The target is a Rieske domain-containing protein from a Bacteroidota bacterium.

Target sequence: MEGSGRGKKIIIGNDLPAGISFQQGLILVKDGDTTRAFEGKCTHLGCRIKKFEGNELVCSCHGSRFDISGKAVKGPAIKPLKELIINEDLLSGQLIIHRQ

Starting nanobody, numbered sequentially along its chain: QVQLQESGGGSVQPGGSLTLSCAASGYTFSIYQYGWFRQAPGKENEGVAAIYGDDGETTYADSVKGRFTISRDNAKDTVYLRMNSLKPEDTAIYYCASRPSHTLVYSRIKYWGQGTQVTVSS

Backbone model:
């Protein structure tokens, strides 16, 4: 229901563990000093992606799989996950993710 | 290649005013935020004020709210810090900083100026 207030900005703490995290409907991928964010919706029919196994992101609805760069590697999904812009707030150090 | 150059520092009496400037050059990309930081003798670096590059929204440290104003002129790639009602506690080296927004892959890149001294004393 609610997500339209400041609906294009999501605030995430800058203390993410290495690898894959799932927060606030996002998929966050931390690799060393870099982080990528993806919309956590499967590009097949919009199911929420919440699972990572075998070095792949897994949509449980119909078995689509994505690699850690968001590319679809097993159907029925074909399109890559939507990658989101990440910035860091200068004063607070928190990550700011821009949802479409 | 990116350079930030501060100016406008100096000495003033308590209650005085100064305006700092930060000229930015060498960018091939958008800037997400500009900010001012300061480091007083014997203290850690602290954030003072920040302004978003897109919509101009501002944030301030509690210690300077109501006294300092950050602003920018995007046509000149310049950021300002107007400091009013200065106190001896504001004595510090002031640094301009910026954070790019040109990439989908986040990294911890920040750009820093070399600093300008502000001294508030009788």

All structures and binding outcomes described here were computed, and none was measured.

The first trial made three edits in the nanobody's CDR3: H102->S, S107->R and R108->P. H102 had no steady contact, S107 grazed the target's D33, and R108 lay near the target's K30, a like charge. Predicted affinity was far higher than for the starting nanobody, and this became the best design so far. S102 hydrogen-bonded to the backbone of target I86, R107 rested against T34, and P108 against D33. The binder's P100 also gained a backbone hydrogen bond to target N87. A better-seated loop and relief from charge repulsion may both have helped, though no edit could be credited alone.

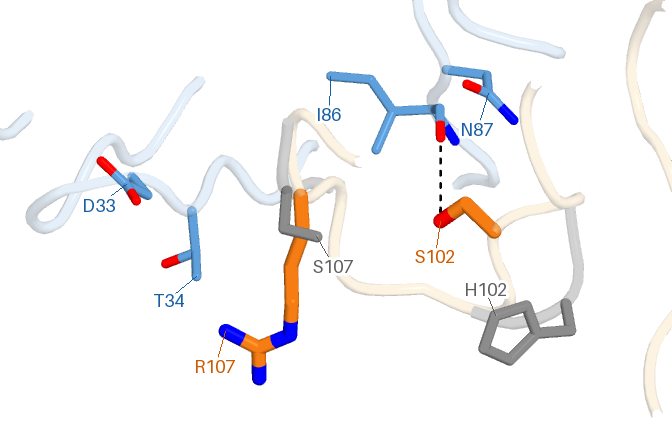
H102->S and S107->R beside target D33, T34, I86 and N87, with old side chains in gray, new ones in orange and target residues in blue. These views use one predicted model apiece and draw its polar contacts as dashes; the description keeps to bonds found in a majority of the models.

Trial 2 combined D55->E, at a CDR2 position with no steady contact, and S102->I, at the serine bonded to target I86. The variant was predicted to bind worse than the best design so far and was dropped. E55 found no partner, I102 only brushed target I85, I86 and N87, and the binder's P100 lost its bond to N87. Isoleucine has no hydroxyl to offer an exposed backbone, which may explain the loss.

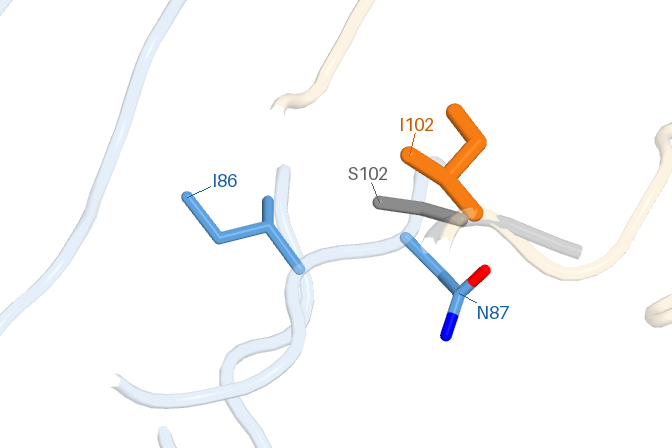
S102->I beside target I86 and N87.

In trial 3, Y32->G and Y34->E in CDR1 accompanied R107->K. Y32 had lain against target N87 and H98, hydrogen-bonding to the latter, while Y34 skimmed L90 and R107 met T34. Predicted affinity was lower, so the edits were discarded. E34 and K107 kept the old contacts, but G32 made no steady contact. The binder's Q33 traded its bond to target D89 for one to the E88 backbone, and its T103 gained a backbone bond to I86. These changes apparently did not make up for the missing ring.

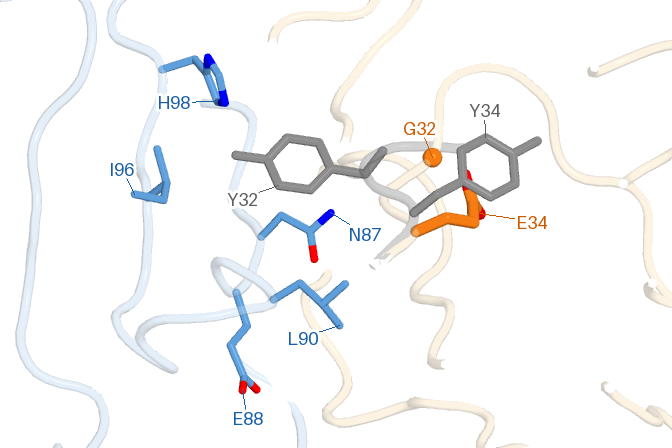
Y32->G and Y34->E with target N87, E88, L90, I96 and H98.

Trial 4 introduced V105->N, R107->K and P108->R in CDR3. The valine had sat against target T34 and R36, the arginine against T34 and the proline against D33. The result was expected to be a much weaker binder and was not kept. N105 hydrogen-bonded to R36, K107 still met T34, and R108 formed a salt bridge with target E88. However, the binder's Y32 left H98, its Y106 left N87, and the backbone bond to N87 passed from P100 to S102. The new polar contacts may have come at the expense of overall fit.

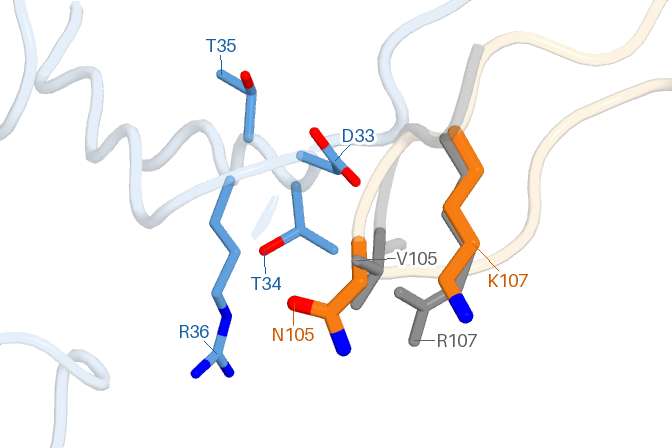
V105->N and R107->K near target D33, T34, T35 and R36.

Trial 5 tested Y32->V, S101->D and Y106->D. Y32 had contacted target N87 and H98, and S101 grazed N87. Y106, in CDR3, lay among target T35, I86, N87, E88 and L95, with a side-chain hydrogen bond to E88 and a backbone bond to T35. Far inferior by the score, the variant was set aside. It could not be placed reliably on the target. Losing two rings was probably costly, as was putting a carboxylate near the acidic E88.

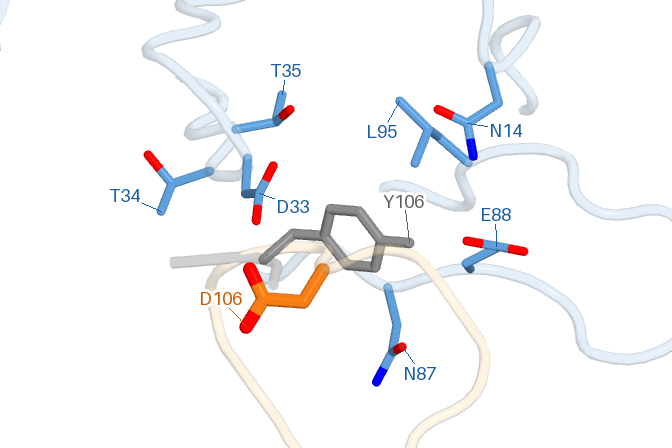
Y106->D, with the variant overlaid on the earlier pose, among target N14, D33, T34, T35, N87, E88 and L95.

The edits of trial 6 were Y52->F, Y106->S and P108->G. Y52, in CDR2, had hydrogen-bonded to target D89, Y106 filled the site between T35 and E88, and P108 touched D33. The variant was predicted to bind more weakly and went no further. F52 settled against target K9 and I96, but S106 merely brushed D33 and G108 had no steady partner. The binder's P100, S102 and V105 each lost a contact too, suggesting that the tyrosine and proline had helped hold the whole loop in place.

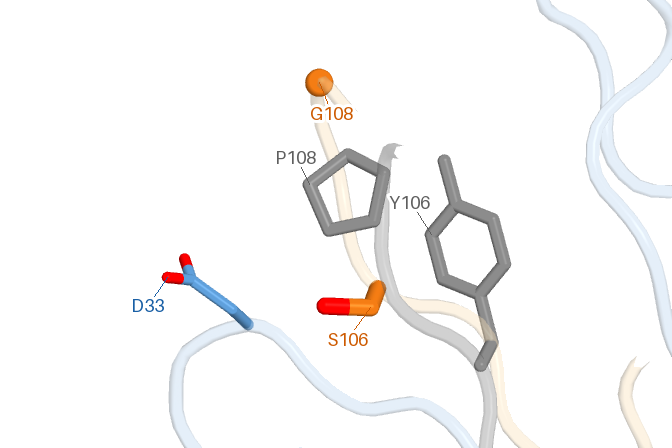
Y106->S and P108->G near target D33, with the old binder overlaid on the new pose.

Trial 7 brought together Y32->F, A50->S and L104->N, in CDR1, CDR2 and CDR3 respectively. The original residues had touched target N87 and H98, L91, and E83, in that order. Predicted affinity was lower, and the best design so far stood. S50 and N104 kept the same neighbors, while F32 lay against N87 and I96 with no bond to H98. The backbone bond to N87 again moved from the binder's P100 to S102. The missing tyrosine hydroxyl may have mattered, as may the polar groups replacing two nonpolar side chains.

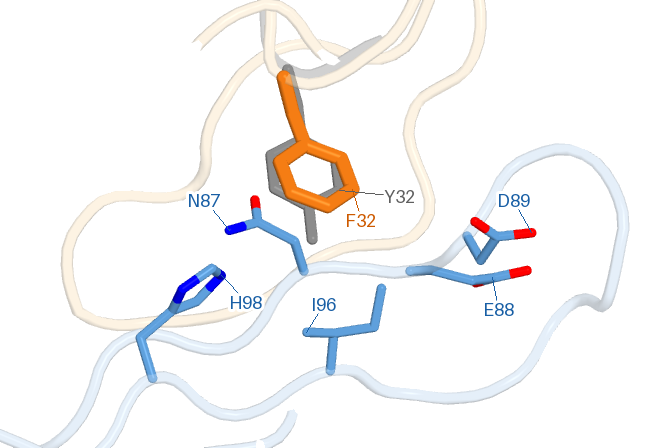
Y32->F with target N87, E88, D89, I96 and H98.

In trial 8, Y34->E and G35->E changed adjacent CDR1 residues that had only skimmed target L90. The variant was predicted to bind far worse and was abandoned. The pose shifted: E34 had no steady contact, E35 grazed L90, and the binder's Y32 lost both N87 and H98, although its T103 reached I85. Two charges near a leucine, one of them where glycine had needed almost no room, plausibly disturbed the fit.

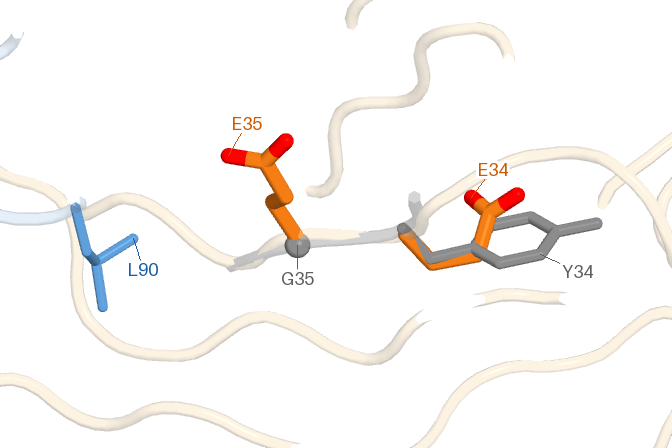
Y34->E and G35->E near target L90, with the old binder overlaid on the new pose.

Trial 9 made the edits D55->N, S98->R and R99->L. Neither D55 nor S98 had a steady contact. R99, in CDR3, had lain along target N87, E88 and L90, forming a salt bridge with E88 and a hydrogen bond to its backbone. This variant was expected to be a far weaker binder and was rejected. No dependable binding pose emerged. Leucine cannot supply arginine's polar contacts, and the bulky R98 may also have crowded the base of the loop.

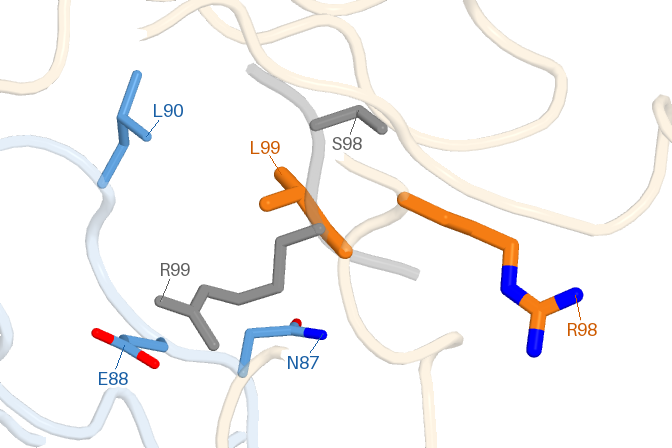
S98->R and R99->L beside target N87, E88 and L90.

Trial 10 paired A97->V, at a CDR3 residue in light contact with target L90, and Y106->G, at the tyrosine spanning T35, I86, N87, E88 and L95. Predicted affinity was much lower, and neither edit was kept. The placement of the nanobody became uncertain. Glycine would leave the tyrosine's site empty and loosen the backbone that paired with T35.

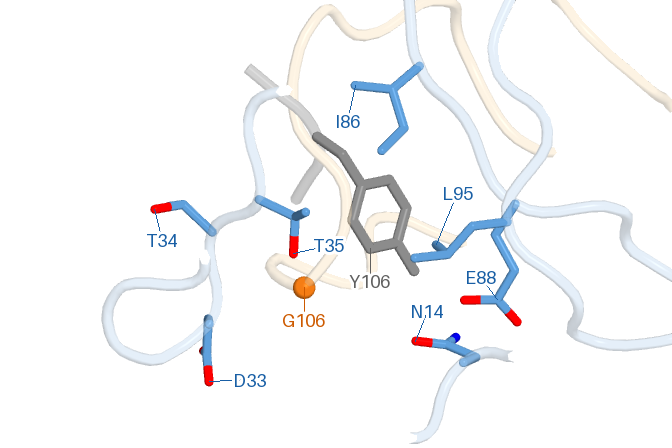
Y106->G, with the variant overlaid on the earlier pose, among target N14, D33, T34, T35, I86, E88 and L95.

Y106->G returned in trial 11 with R107->H, altering that same tyrosine and the arginine resting on target T34. The pair proved far inferior by the score and was discarded. Again there was no reliable pose. The shared edit pointed toward the missing tyrosine, although neither trial isolated it.

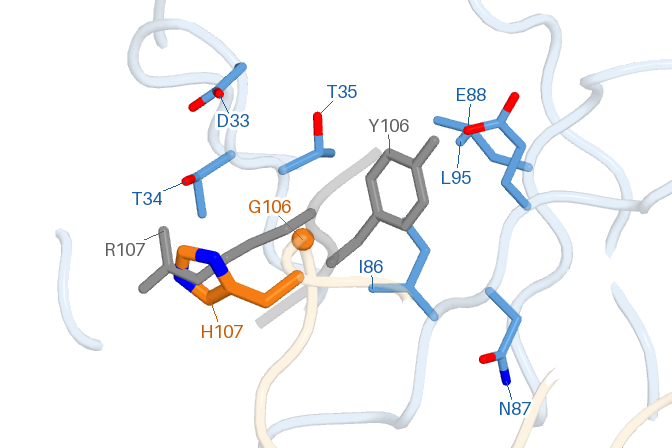
Y106->G and R107->H with target D33, T34, T35, I86, N87, E88 and L95.

Trial 12 applied Y52->W and R107->S to residues that had bonded to target D89 and rested on T34, respectively. The variant was predicted to bind much more weakly and was left behind. W52 lay against target I96, and S107 only grazed D33. The binder's T103 gained a backbone bond to I86, but its Y32 lost H98 and its P100 lost the bond to N87. The larger ring may have displaced CDR1, while serine was probably too short to replace arginine's contact.

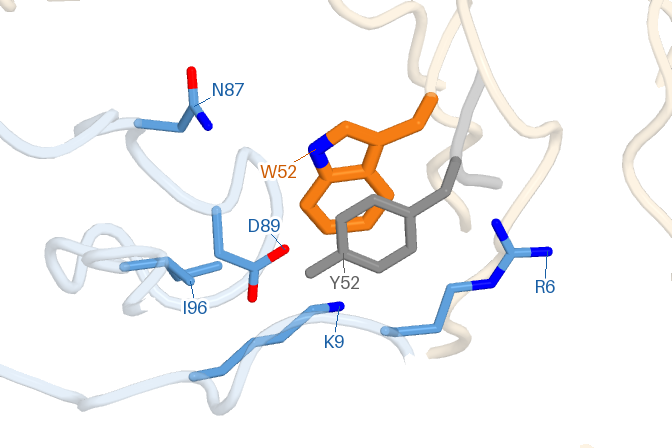
Y52->W among target R6, K9, N87, D89 and I96.

Trial 13 joined G56->D in CDR2 with K110->H in CDR3. G56 had no steady contact, and K110 had leaned on target L90. Predicted affinity was higher, and both edits were carried forward in the new best design so far. H110 hydrogen-bonded to target E88, and the binder's Y106 added a bond to N14, although R99 gave up its salt bridge with E88. The new bonds may have outweighed that loss. D56 made no steady contact, so its contribution was unclear.

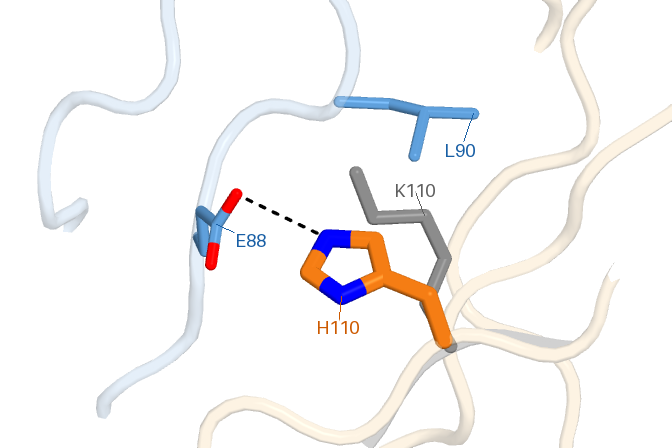
K110->H beside target E88 and L90.

Trial 14 comprised Q33->H, E57->Y and S102->L. Q33, in CDR1, had touched target L90 and hydrogen-bonded to both its backbone and D89. E57, in CDR2, had brushed G3 and S4, and S102 had bonded to the I86 backbone. Predicted to bind far worse than the design from trial 13, the variant was dropped. H33 stayed against L90 but bonded to N87, Y57 had no steady partner, and L102 only skimmed I85 and N87. The binder's A50, Y52 and T103 gained contacts, whereas Y32 lost N87 and its bond to H98, and F37 left L91. Histidine probably could not mimic glutamine's flexible amide, and leucine, like isoleucine earlier, lacked serine's hydroxyl.

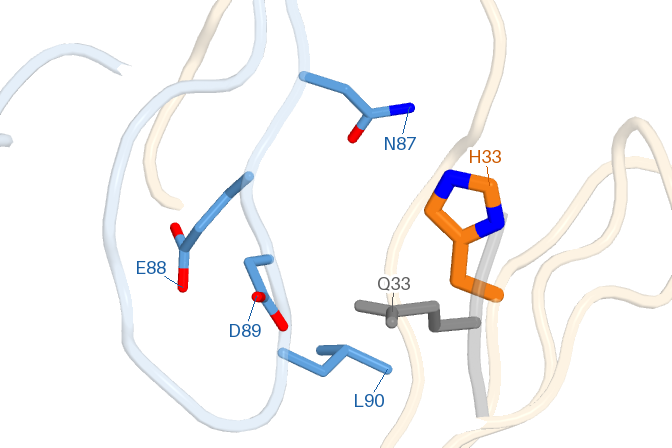
Q33->H with target N87, E88, D89 and L90.

In trial 15, E57->V and R107->L replaced the glutamate near target G3 and S4 and the arginine on T34. Predicted affinity was far lower, so the best design so far was retained. V57 grazed target R6, and L107 had no steady contact. The binder's Y106 and H110 lost their respective bonds to N14 and E88. Its Y52 switched from K9 to D89, D55 formed a salt bridge with K9, and Y32 reached I96. Branched nonpolar side chains may have suited these polar surroundings poorly.

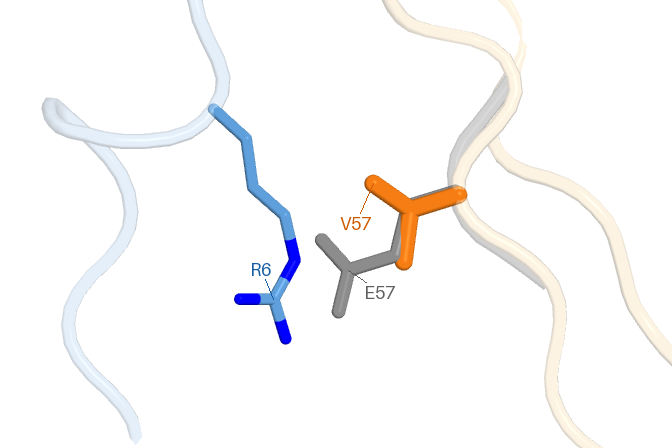
E57->V near target R6, with the old binder overlaid on the new pose.

Trial 16 combined L104->R and Y106->S. L104 had rested on target E83, while Y106 occupied its usual site and bonded to N14, T35 and E88. The variant was expected to be a much weaker binder and was not adopted. It had no trustworthy pose, so any pairing of R104 with E83 could not be judged. As with every other replacement of Y106, the lost ring was a likely cause.

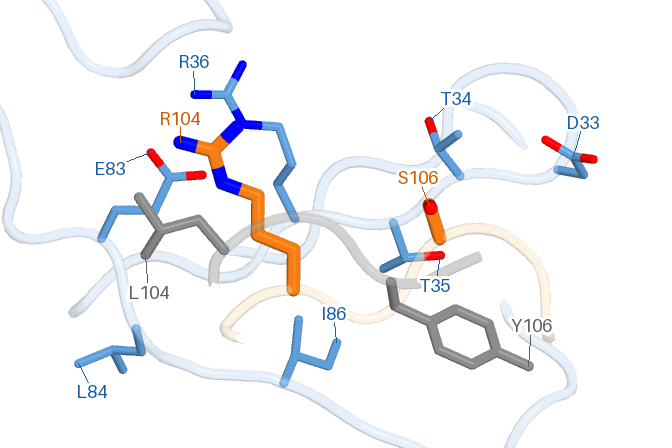
L104->R and Y106->S, with the variant overlaid on the earlier pose, near target D33, T34, T35, R36, E83, L84 and I86.

The best design overall came from trial 13 and carried G56->D, H102->S, S107->R, R108->P and K110->H. It had a confidently modelled interface and was predicted to bind far more tightly than the starting nanobody.

Final sequence: QVQLQESGGGSVQPGGSLTLSCAASGYTFSIYQYGWFRQAPGKENEGVAAIYGDDDETTYADSVKGRFTISRDNAKDTVYLRMNSLKPEDTAIYYCASRPSSTLVYRPIHYWGQGTQVTVSS

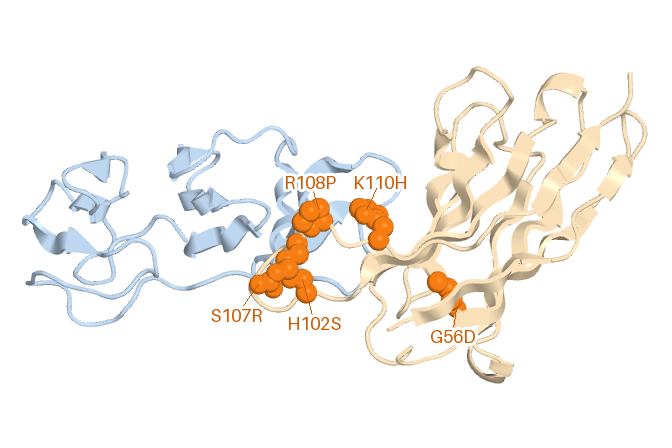
The final complex, with the target in pale blue, the binder in pale orange and the side chains that differ from the start as orange spheres.

The predictions favor a binder that grips the target's I86 to L91 stretch and the strand around T35, chiefly through CDR3. Tyrosine at binder position 106 appears central, offering a ring to I86 and L95 and hydrogen bonds to N14, T35 and E88. Around it, the favored residues are arginine at 99 along N87 to L90, a small hydroxyl side chain at 102 for the I86 backbone, and histidine at 110 for E88. Valine at 105, arginine at 107 and proline at 108 cover target D33, T34 and R36.

Outside CDR3, the models favor tyrosine at 32 for target H98, glutamine at 33 for D89 and the L90 backbone, and tyrosine at 52 for K9. The binder's nonpolar F37 and A50 meet the L90 and L91 patch, while its acidic D54 and D55 pair with target R6.

The predictions disfavor small replacements for Y32 or Y106, bulky nonpolar residues at 102, loss of R99, and glutamates at 34 and 35. They also caution against gaining a salt bridge while losing established contacts. Because every trial changed several residues, these preferences are inferences from combinations of edits.